# Mutating a minibinder against a Pseudomonas imm11 family protein

The target is an imm11 family protein from Pseudomonas.

Target sequence: MKYYILRHEDAGGEFIDGEVSLHPSIEGYYQIGKSVVSAGTVVKVKKPIKKLNSDFFFTTSGAFFVSGKMREVLEKHHTLIEFYEADIQYFGGVSVEGEYYFIHVSCKVSCFDYFNSEYSGKVMVLDRISKKELSPDYKVRGVKKMAVVESETSGLDFFFVDNVIWIDPIITESVVISAAAEKLNLNIEQI

Starting minibinder sequence: GQVEITSEELKILLAILFDLERGVKKFKKKHGGTEQAKMLEELAFNFKEFYAEKAINFQEEMNK

Here is the predicted structure of the unmutated complex.
Amino acid sequence: MKYYILRHEDAGGEFIDGEVSLHPSIEGYYQIGKSVVSAGTVVKVKKPIKKLNSDFFFTTSGAFFVSGKMREVLEKHHTLIEFYEADIQYFGGVSVEGEYYFIHVSCKVSCFDYFNSEYSGKVMVLDRISKKELSPDYKVRGVKKMAVVESETSGLDFFFVDNVIWIDPIITESVVISAAAEKLNLNIEQI
Amino acid sequence: GQVEITSEELKILLAILFDLERGVKKFKKKHGGTEQAKMLEELAFNFKEFYAEKAINFQEEMNK
Repeated sequence: MKYYILRHEDAGGEFIDGEVSLHPSIEGYYQIGKSVVSAGTVVKVKKPIKKLNSDFFFTTSGAFFVSGKMREVLEKHHTLIEFYEADIQYFGGVSVEGEYYFIHVSCKVSCFDYFNSEYSGKVMVLDRISKKELSPDYKVRGVKKMAVVESETSGLDFFFVDNVIWIDPIITESVVISAAAEKLNLNIEQI
Repeated sequence: GQVEITSEELKILLAILFDLERGVKKFKKKHGGTEQAKMLEELAFNFKEFYAEKAINFQEEMNK
């Protein structure tokens, strides 16, 4: 199966510098698998932009958001995402047209492929794995080529990879094809 | 710890990353395939990894 990195920068180049209010309020930064979210969110875009045209974006509070169309694509696939309505407001306080959702993810996935990926310290890491001495908390750095072990993904079509210094999620080819059929504006790179 | 990052510093780092990535995209549009474009891409990669490390470490410290 082919996997893709879904970059937080969309293909249109729009970045959302926005203040995010999460519910319940969490201090400072969203944490995958740890934050509790029970209500919708508000994103106030801090800079004047002409039009939000992104289907997937990242904010300064560590939270990811999707358009309604991207939500529909993801809901047809196997994910661990909970969607919460988000009120995205332009700098002047006018709500953005269309539906947007905060995506809440319950866990990262331990599927990093130590053998087929390229990263810093690979010789040492593989040696420790062979001796069963790699800490379960060890985080791989300097990833120049990302690979995942398909059998360890639990069949998920959208996920974050655990045990690596990496912030972008991974999506399957099926999601990419479905998103392309809906003409979504995604920034992807095949791994 | 004395070198620990705050949530406000993380927000600043991410804002800088956003501006850097936008700048790289604009530079590549005009100068793609040049050595300078390759060097700038590598710098952005390294900064993104620096941000990612700080964000992940922050998350883990908040969970202890």

Every structure and every effect on binding described here comes from computation rather than from experiment.

## 1. K11R/L14A

K11R/L14A, in the binder's first helix, is predicted to bind far better than the starting design. K11 rests against target G28 and T60, whereas R11 lies against G28 and S61 and hydrogen-bonds to the G28 backbone. L14 touches target F58 and T60, and the smaller A14 reaches only T60. The gain may come from the new hydrogen bond, from relief of crowding at position 14, or from both. This design becomes the template, the best so far, on which further mutations are made.

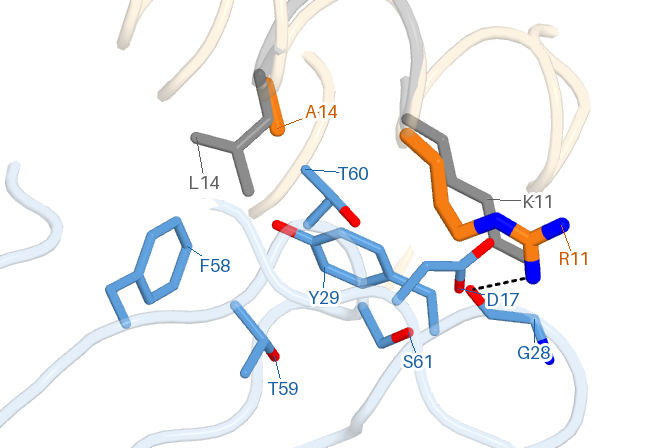
K11R/L14A near target G28, F58, T60 and S61, with old side chains in gray, new ones in orange and target residues in blue. Throughout, dashed lines are the polar contacts of just the one model drawn; the text follows the consensus of the predictions, so the two can differ.

## 2. E53I/A55S

The second-helix pair E53I/A55S ranks lower than the template and is not kept. Binder E53 forms a salt bridge with target R141 and leans on I165; isoleucine touches both but cannot pair with the charge. At position 55, serine replaces alanine's nonpolar contact with target Y29 by a hydrogen bond. The lost salt bridge is a plausible cost, although the two mutations are not separated.

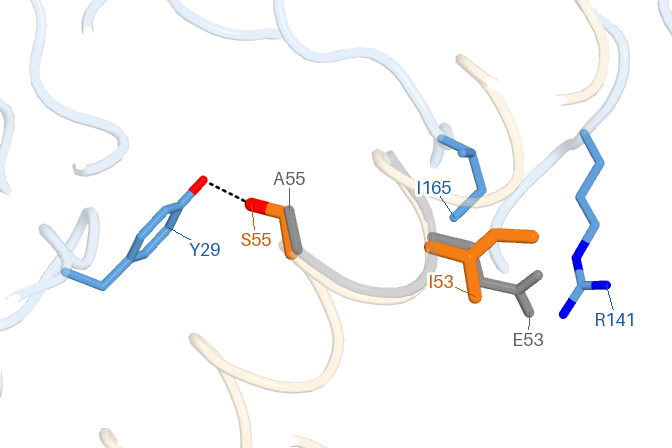
E53I/A55S with target Y29, R141 and I165.

## 3. G23A

G23A leaves predicted binding about the same. Neither glycine nor alanine at this first-helix position makes lasting contact with the target. Alanine generally suits a helix better, but that brings no evident benefit here, and the template retains G23.

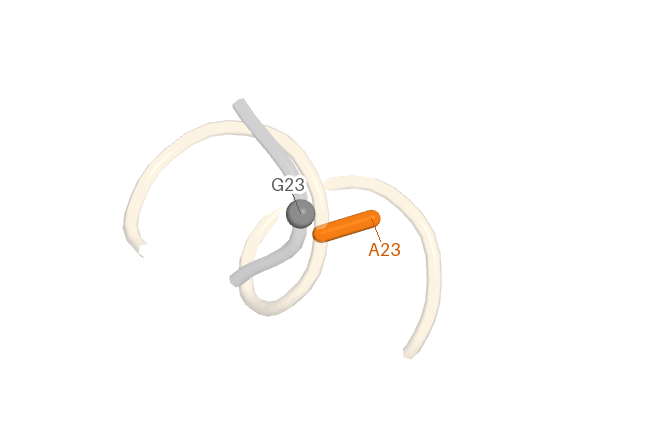
G23A, with no target residue near enough to be drawn.

## 4. Q59E

With Q59E, in the second helix, the design ranks about level with the template. Glutamine lies against target Y29 and Q31 and hydrogen-bonds to the backbone of Y30. Glutamate instead sits against Q31 and I32, bonds to the I32 backbone and forms a salt bridge with target K108. One set of polar contacts seems to replace another of similar worth, and the template is unchanged.

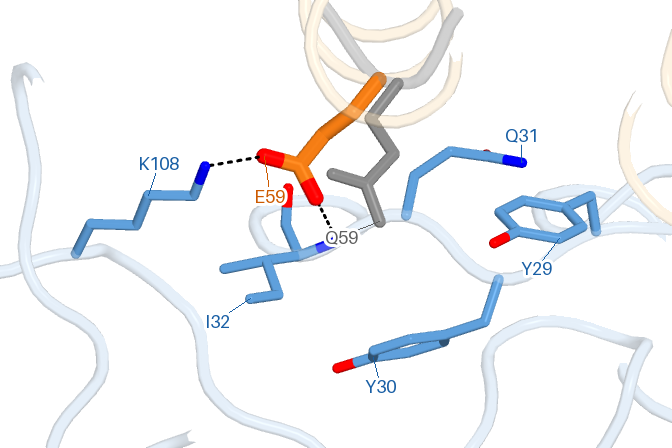
Q59E among target Y29, Y30, Q31, I32 and K108.

## 5. E42M

E42M is computed to be unfavorable. In the second helix, E42 forms a salt bridge with target K144, while the uncharged methionine finds no stable partner on the target. Since this is the only mutation, the result suggests that the charge pair is useful. Glutamate stays.

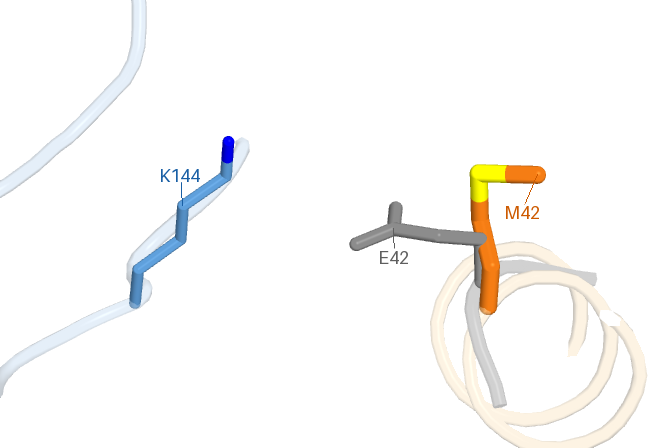
E42M beside target K144.

## 6. L10M/E21K

L10M/E21K, both in the first helix, gives a far poorer predicted binder and is discarded. Methionine preserves leucine's contact with target Y29. K21 keeps the hydrogen bond to target H8 and turns a close approach of like charges into a salt bridge with target E9.

These local changes look helpful and do not explain the result. The second helix, however, loses the contacts of binder K48, A55 and Q59 with target I167, Y29 and Y30, respectively, so either mutation may disturb how the binder sits.

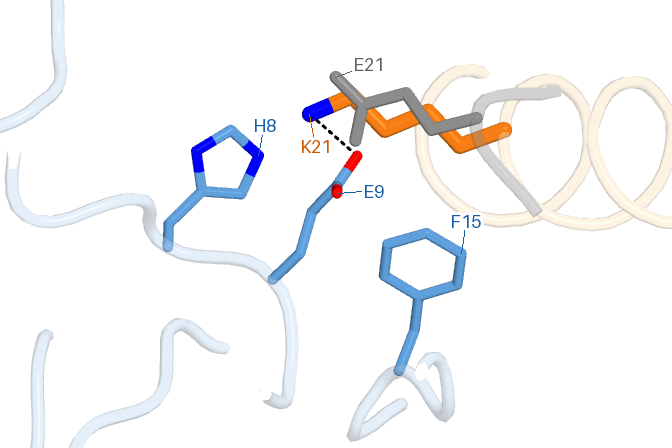
E21K with target H8, E9 and F15.

## 7. E21Q/F45D

E21Q/F45D makes little difference to predicted binding. Q21 hydrogen-bonds to target H8 and E9 without glutamate's like charge. In the second helix, F45 lies on target G142 and K144, contacts that aspartate does not maintain. The two effects may cancel, or both may be small. Neither mutation is carried forward.

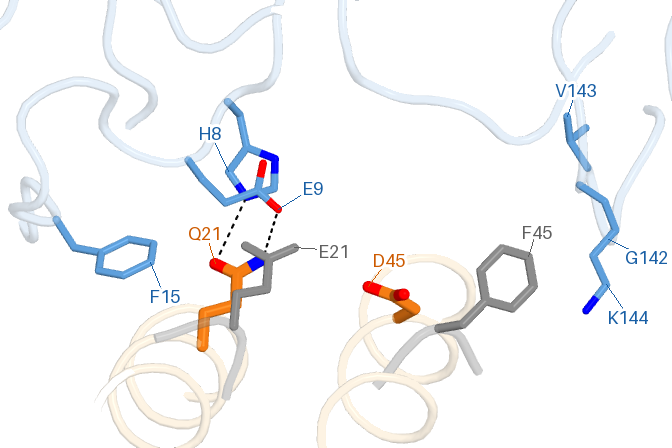
E21Q/F45D near target H8, E9, F15, G142 and K144.

## 8. K25E/E49R

The double charge reversal K25E/E49R ranks far lower and is dropped. In the template, K25 of the first helix only grazes target D10, and E49 of the second hydrogen-bonds to the backbone of target G142. The variant cannot be placed reliably on the target, so its contacts are unknown. Repulsion is a reasonable guess, since E25 would face an acidic target loop and R49 would lie near target R141.

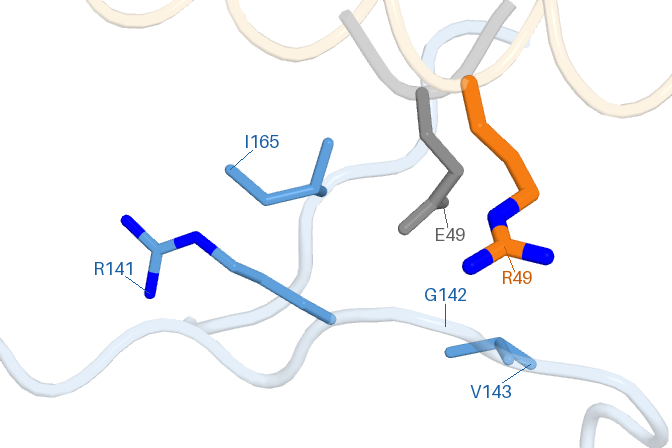
E49R with target R141, G142, V143 and I165.

## 9. R22K/F45M

R22K/F45M is predicted to bind about as well as the template, which stays as it is. In the first helix, lysine retains arginine's contact with target F15 and avoids its close approach to the like-charged K47. M45 gives up phenylalanine's contacts with target G142 and K144, which again disappear without a net penalty.

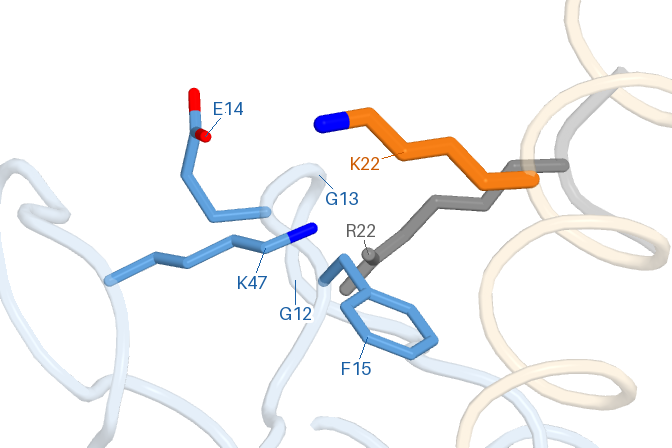
R22K near target E14, F15 and K47.

## 10. F45K

F45K alone is computed to be roughly neutral and is not adopted. Like aspartate and methionine, lysine fails to settle against the target where the ring meets G142 and K144. With no second mutation to mask a loss, this is the clearest sign that binder F45 contributes little despite touching the target.

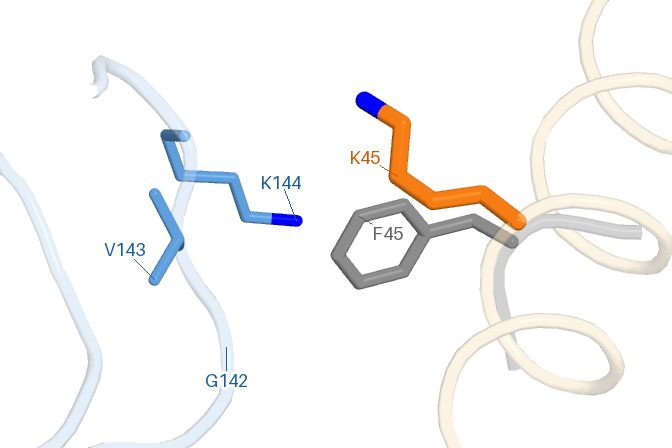
F45K beside target G142, V143 and K144.

## 11. A14E/E42V

A14E/E42V is predicted to bind far worse, and the template stands. No dependable binding arrangement emerges, so any explanation rests on the old contacts. Glutamate would put a larger, charged group where A14 meets target T60, and valine cannot reproduce the salt bridge from E42 to target K144. Design 5 suggests that the latter has a cost, but each mutation's share is unknown.

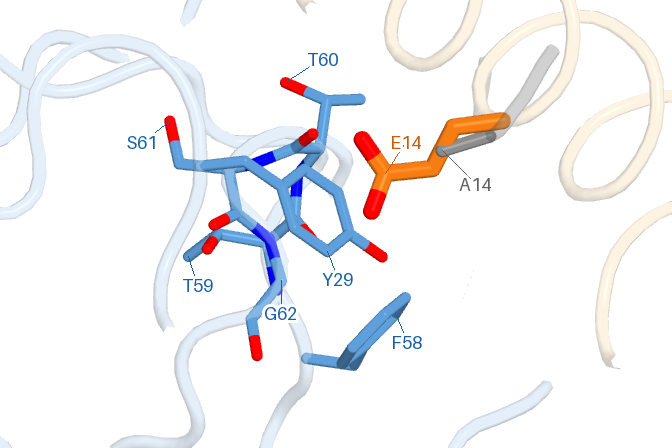
A14E laid onto the template's pose, near target Y29, F58, T59 and T60.

## 12. E9F

E9F, in the binder's first helix, ranks higher and joins the template. Neither side chain holds a contact with the target. Elsewhere, binder F58 gains a contact with target G28, while binder L10 leaves target Y29 and the hydrogen bonds from binder R11 and Y51 to target G28 and Y29 disappear. These changes do not account for the gain, which may be indirect.

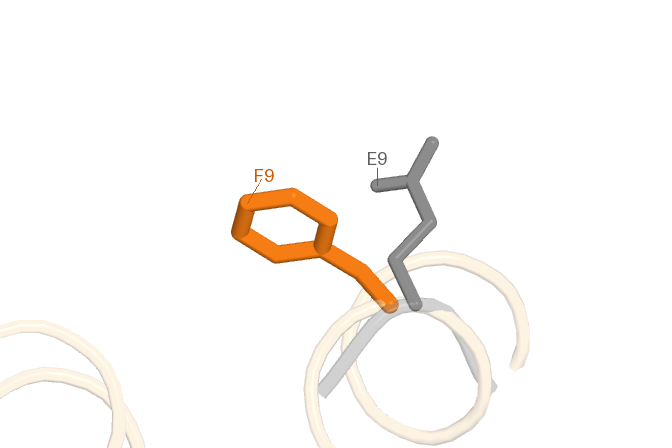
Binder mutation E9F, with no target residue close enough to show.

## 13. A14H

A14H is computed to be strongly unfavorable. Alanine touches only target T60, whereas histidine presses against target F58, T59 and T60 and hydrogen-bonds to Y29 and the T59 backbone. More contacts need not mean a better fit: the site may be too tight for the ring, or burying its polar atoms may cost more than the bonds return. A preference for a small residue also agrees with the designs containing L14A and A14E. Alanine is retained.

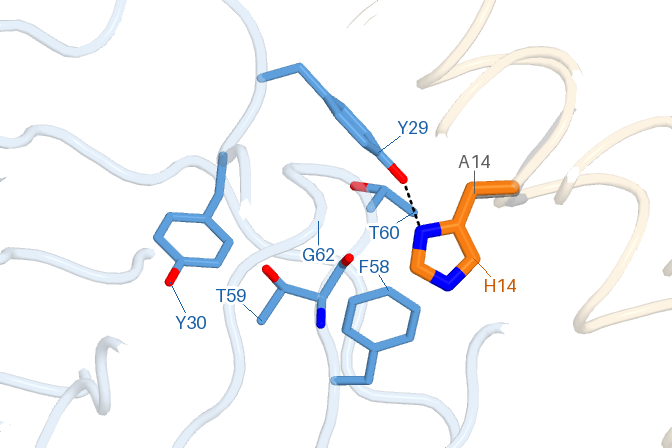
A14H among target Y29, F58, T59 and T60.

## 14. F18L/Q59E

F18L/Q59E is a better predicted binder and becomes the template. In the first helix, F18 spreads across target H8, F15, D17, F58, T59 and T60; leucine keeps to the rings of H8, F15 and F58. E59 again engages the target's I32 backbone and K108, and binder L10 and Y51 regain their contacts with target Y29.

Q59E alone changes little in design 4, which hints that the smaller hydrophobic residue at position 18 fits more easily. That earlier template lacks E9F, however, so the credit cannot be assigned firmly.

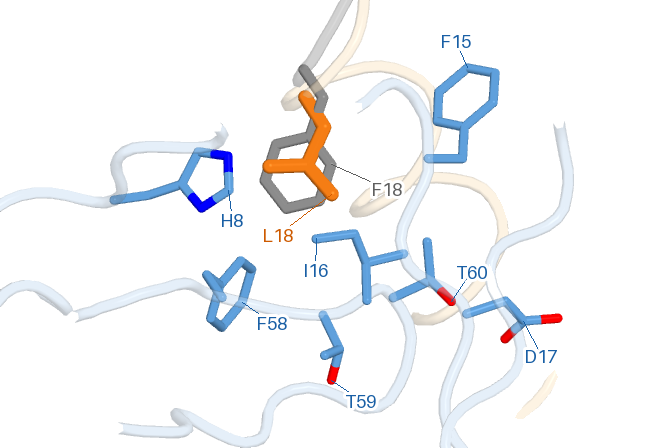
F18L with target H8, F15, D17, F58, T59 and T60.

## 15. K48I/Y51V

The second-helix mutations K48I/Y51V rank far lower and are rejected. In the template, K48 pairs with target D168 and lies along I167, while Y51 hydrogen-bonds to target Y29 and nestles among target Y29, F58 and I167. The variant's position on the target is uncertain. Its shorter, nonpolar side chains can supply neither polar interaction and probably leave space unfilled, though either mutation could dominate the loss.

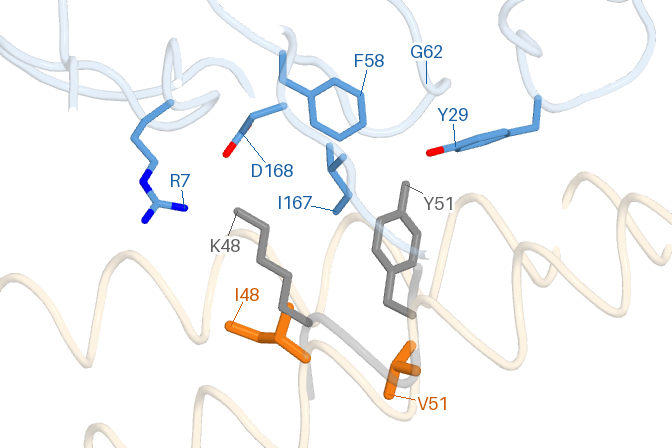
K48I/Y51V near target R7, Y29, F58, I167 and D168.

## 16. A14E/A52P

A14E/A52P yields a much poorer predicted binder, so both alanines stay. A14 touches target T60 and A52 touches target I165, but no trustworthy complex is obtained for their replacements. Glutamate may again crowd position 14, and proline, which lacks a backbone amide hydrogen, is likely to distort the second helix. Either could be enough.

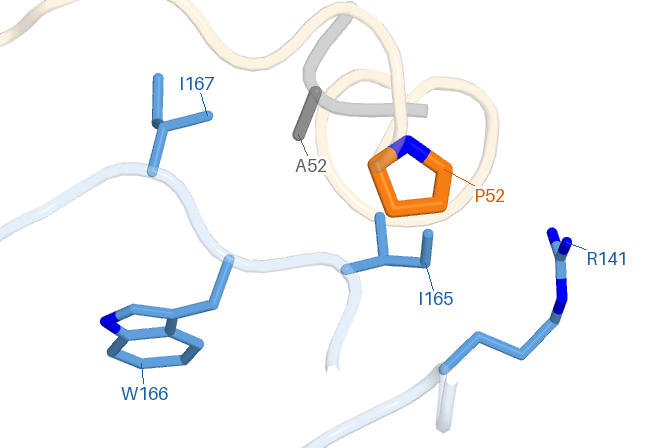
A52P laid onto the template's pose, near target R141, I165, W166 and I167.

## 17. E53V/E59L

With E53V/E59L, predicted binding is far worse, and neither mutation is kept. V53 still touches target I165 but loses the salt bridge to R141. L59 lies against target Y29 and Q31, giving up the salt bridge to K108 and the hydrogen bond to the I32 backbone. Binder K25 also loses its pairing with target E9. As in design 2, nonpolar contact appears to be a poor substitute for charge pairing, although no single loss is isolated.

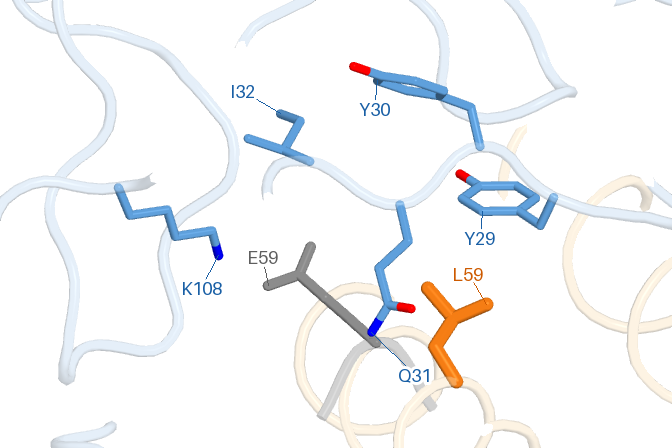
E59L with target Y29, Q31, I32 and K108.

## 18. N63W

N63W, near the end of the second helix, ranks far below the template and is set aside. Asparagine hydrogen-bonds to the backbone of target I32 and K34 and touches G33. Tryptophan merely rests on K34, and binder E59 also loses its hold on target I32. The small amide seems to fasten the helix to this loop in a way that the bulky ring cannot.

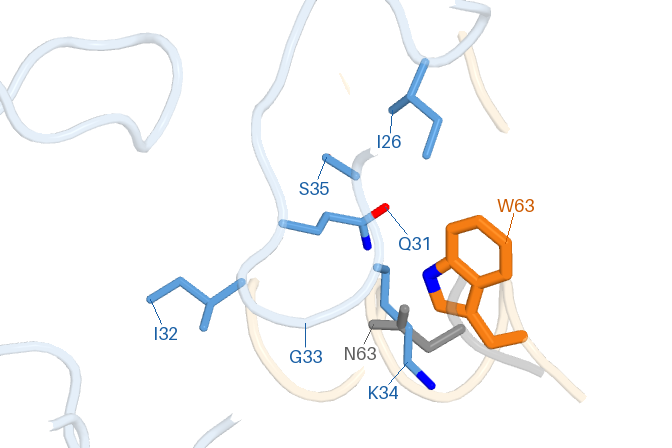
N63W beside target I32, G33 and K34.

## The final design and what the target favors

The best design overall is design 14, which carries E9F/K11R/L14A/F18L/Q59E. It is predicted to bind far better than the starting design, and its interface is modelled with confidence.

Final sequence: GQVEITSEFLRILAAILLDLERGVKKFKKKHGGTEQAKMLEELAFNFKEFYAEKAINFEEEMNK

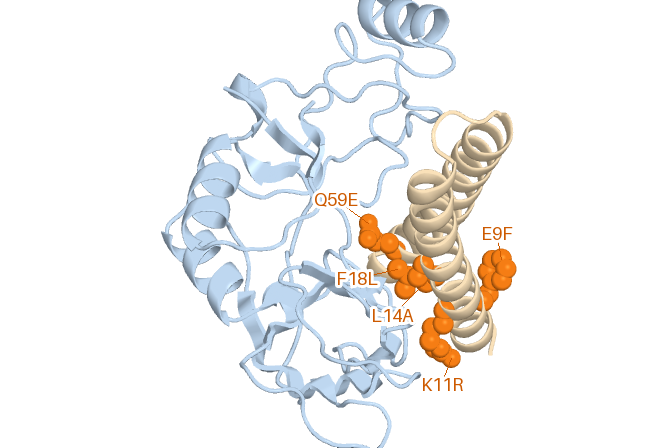
The whole final complex, with the target in pale blue, the binder in pale orange and the side chains that differ from the start as orange spheres.

On the binder's first helix, the predictions favor a small residue at position 14, against target T60. The best design combines it with arginine at 11, bonded to the target's G28 backbone, and leucine at 18, against target H8, F15 and F58, although neither is tested alone. Phenylalanine at binder position 9 helps for reasons the contacts do not reveal.

On the second helix, the predictions favor side chains that complement the target's charges and loop backbone. Single mutations support asparagine at 63, bonded to target I32 and K34, and glutamate at 42, though its salt bridge to target K144 is not seen in the final model. Paired mutations suggest keeping binder E53 and E59 opposite target R141 and K108, binder K48 opposite target D168, and binder Y51 against target Y29, F58 and I167. Position 45 tolerates varied side chains.

The changes to avoid, on these predictions, are bulk or charge at 14, a large aromatic at 63 and nonpolar replacements for the salt-bridging residues. Charge reversal at 25 and 49, proline at 52 and the pair L10M/E21K also appear only in designs that rank far lower.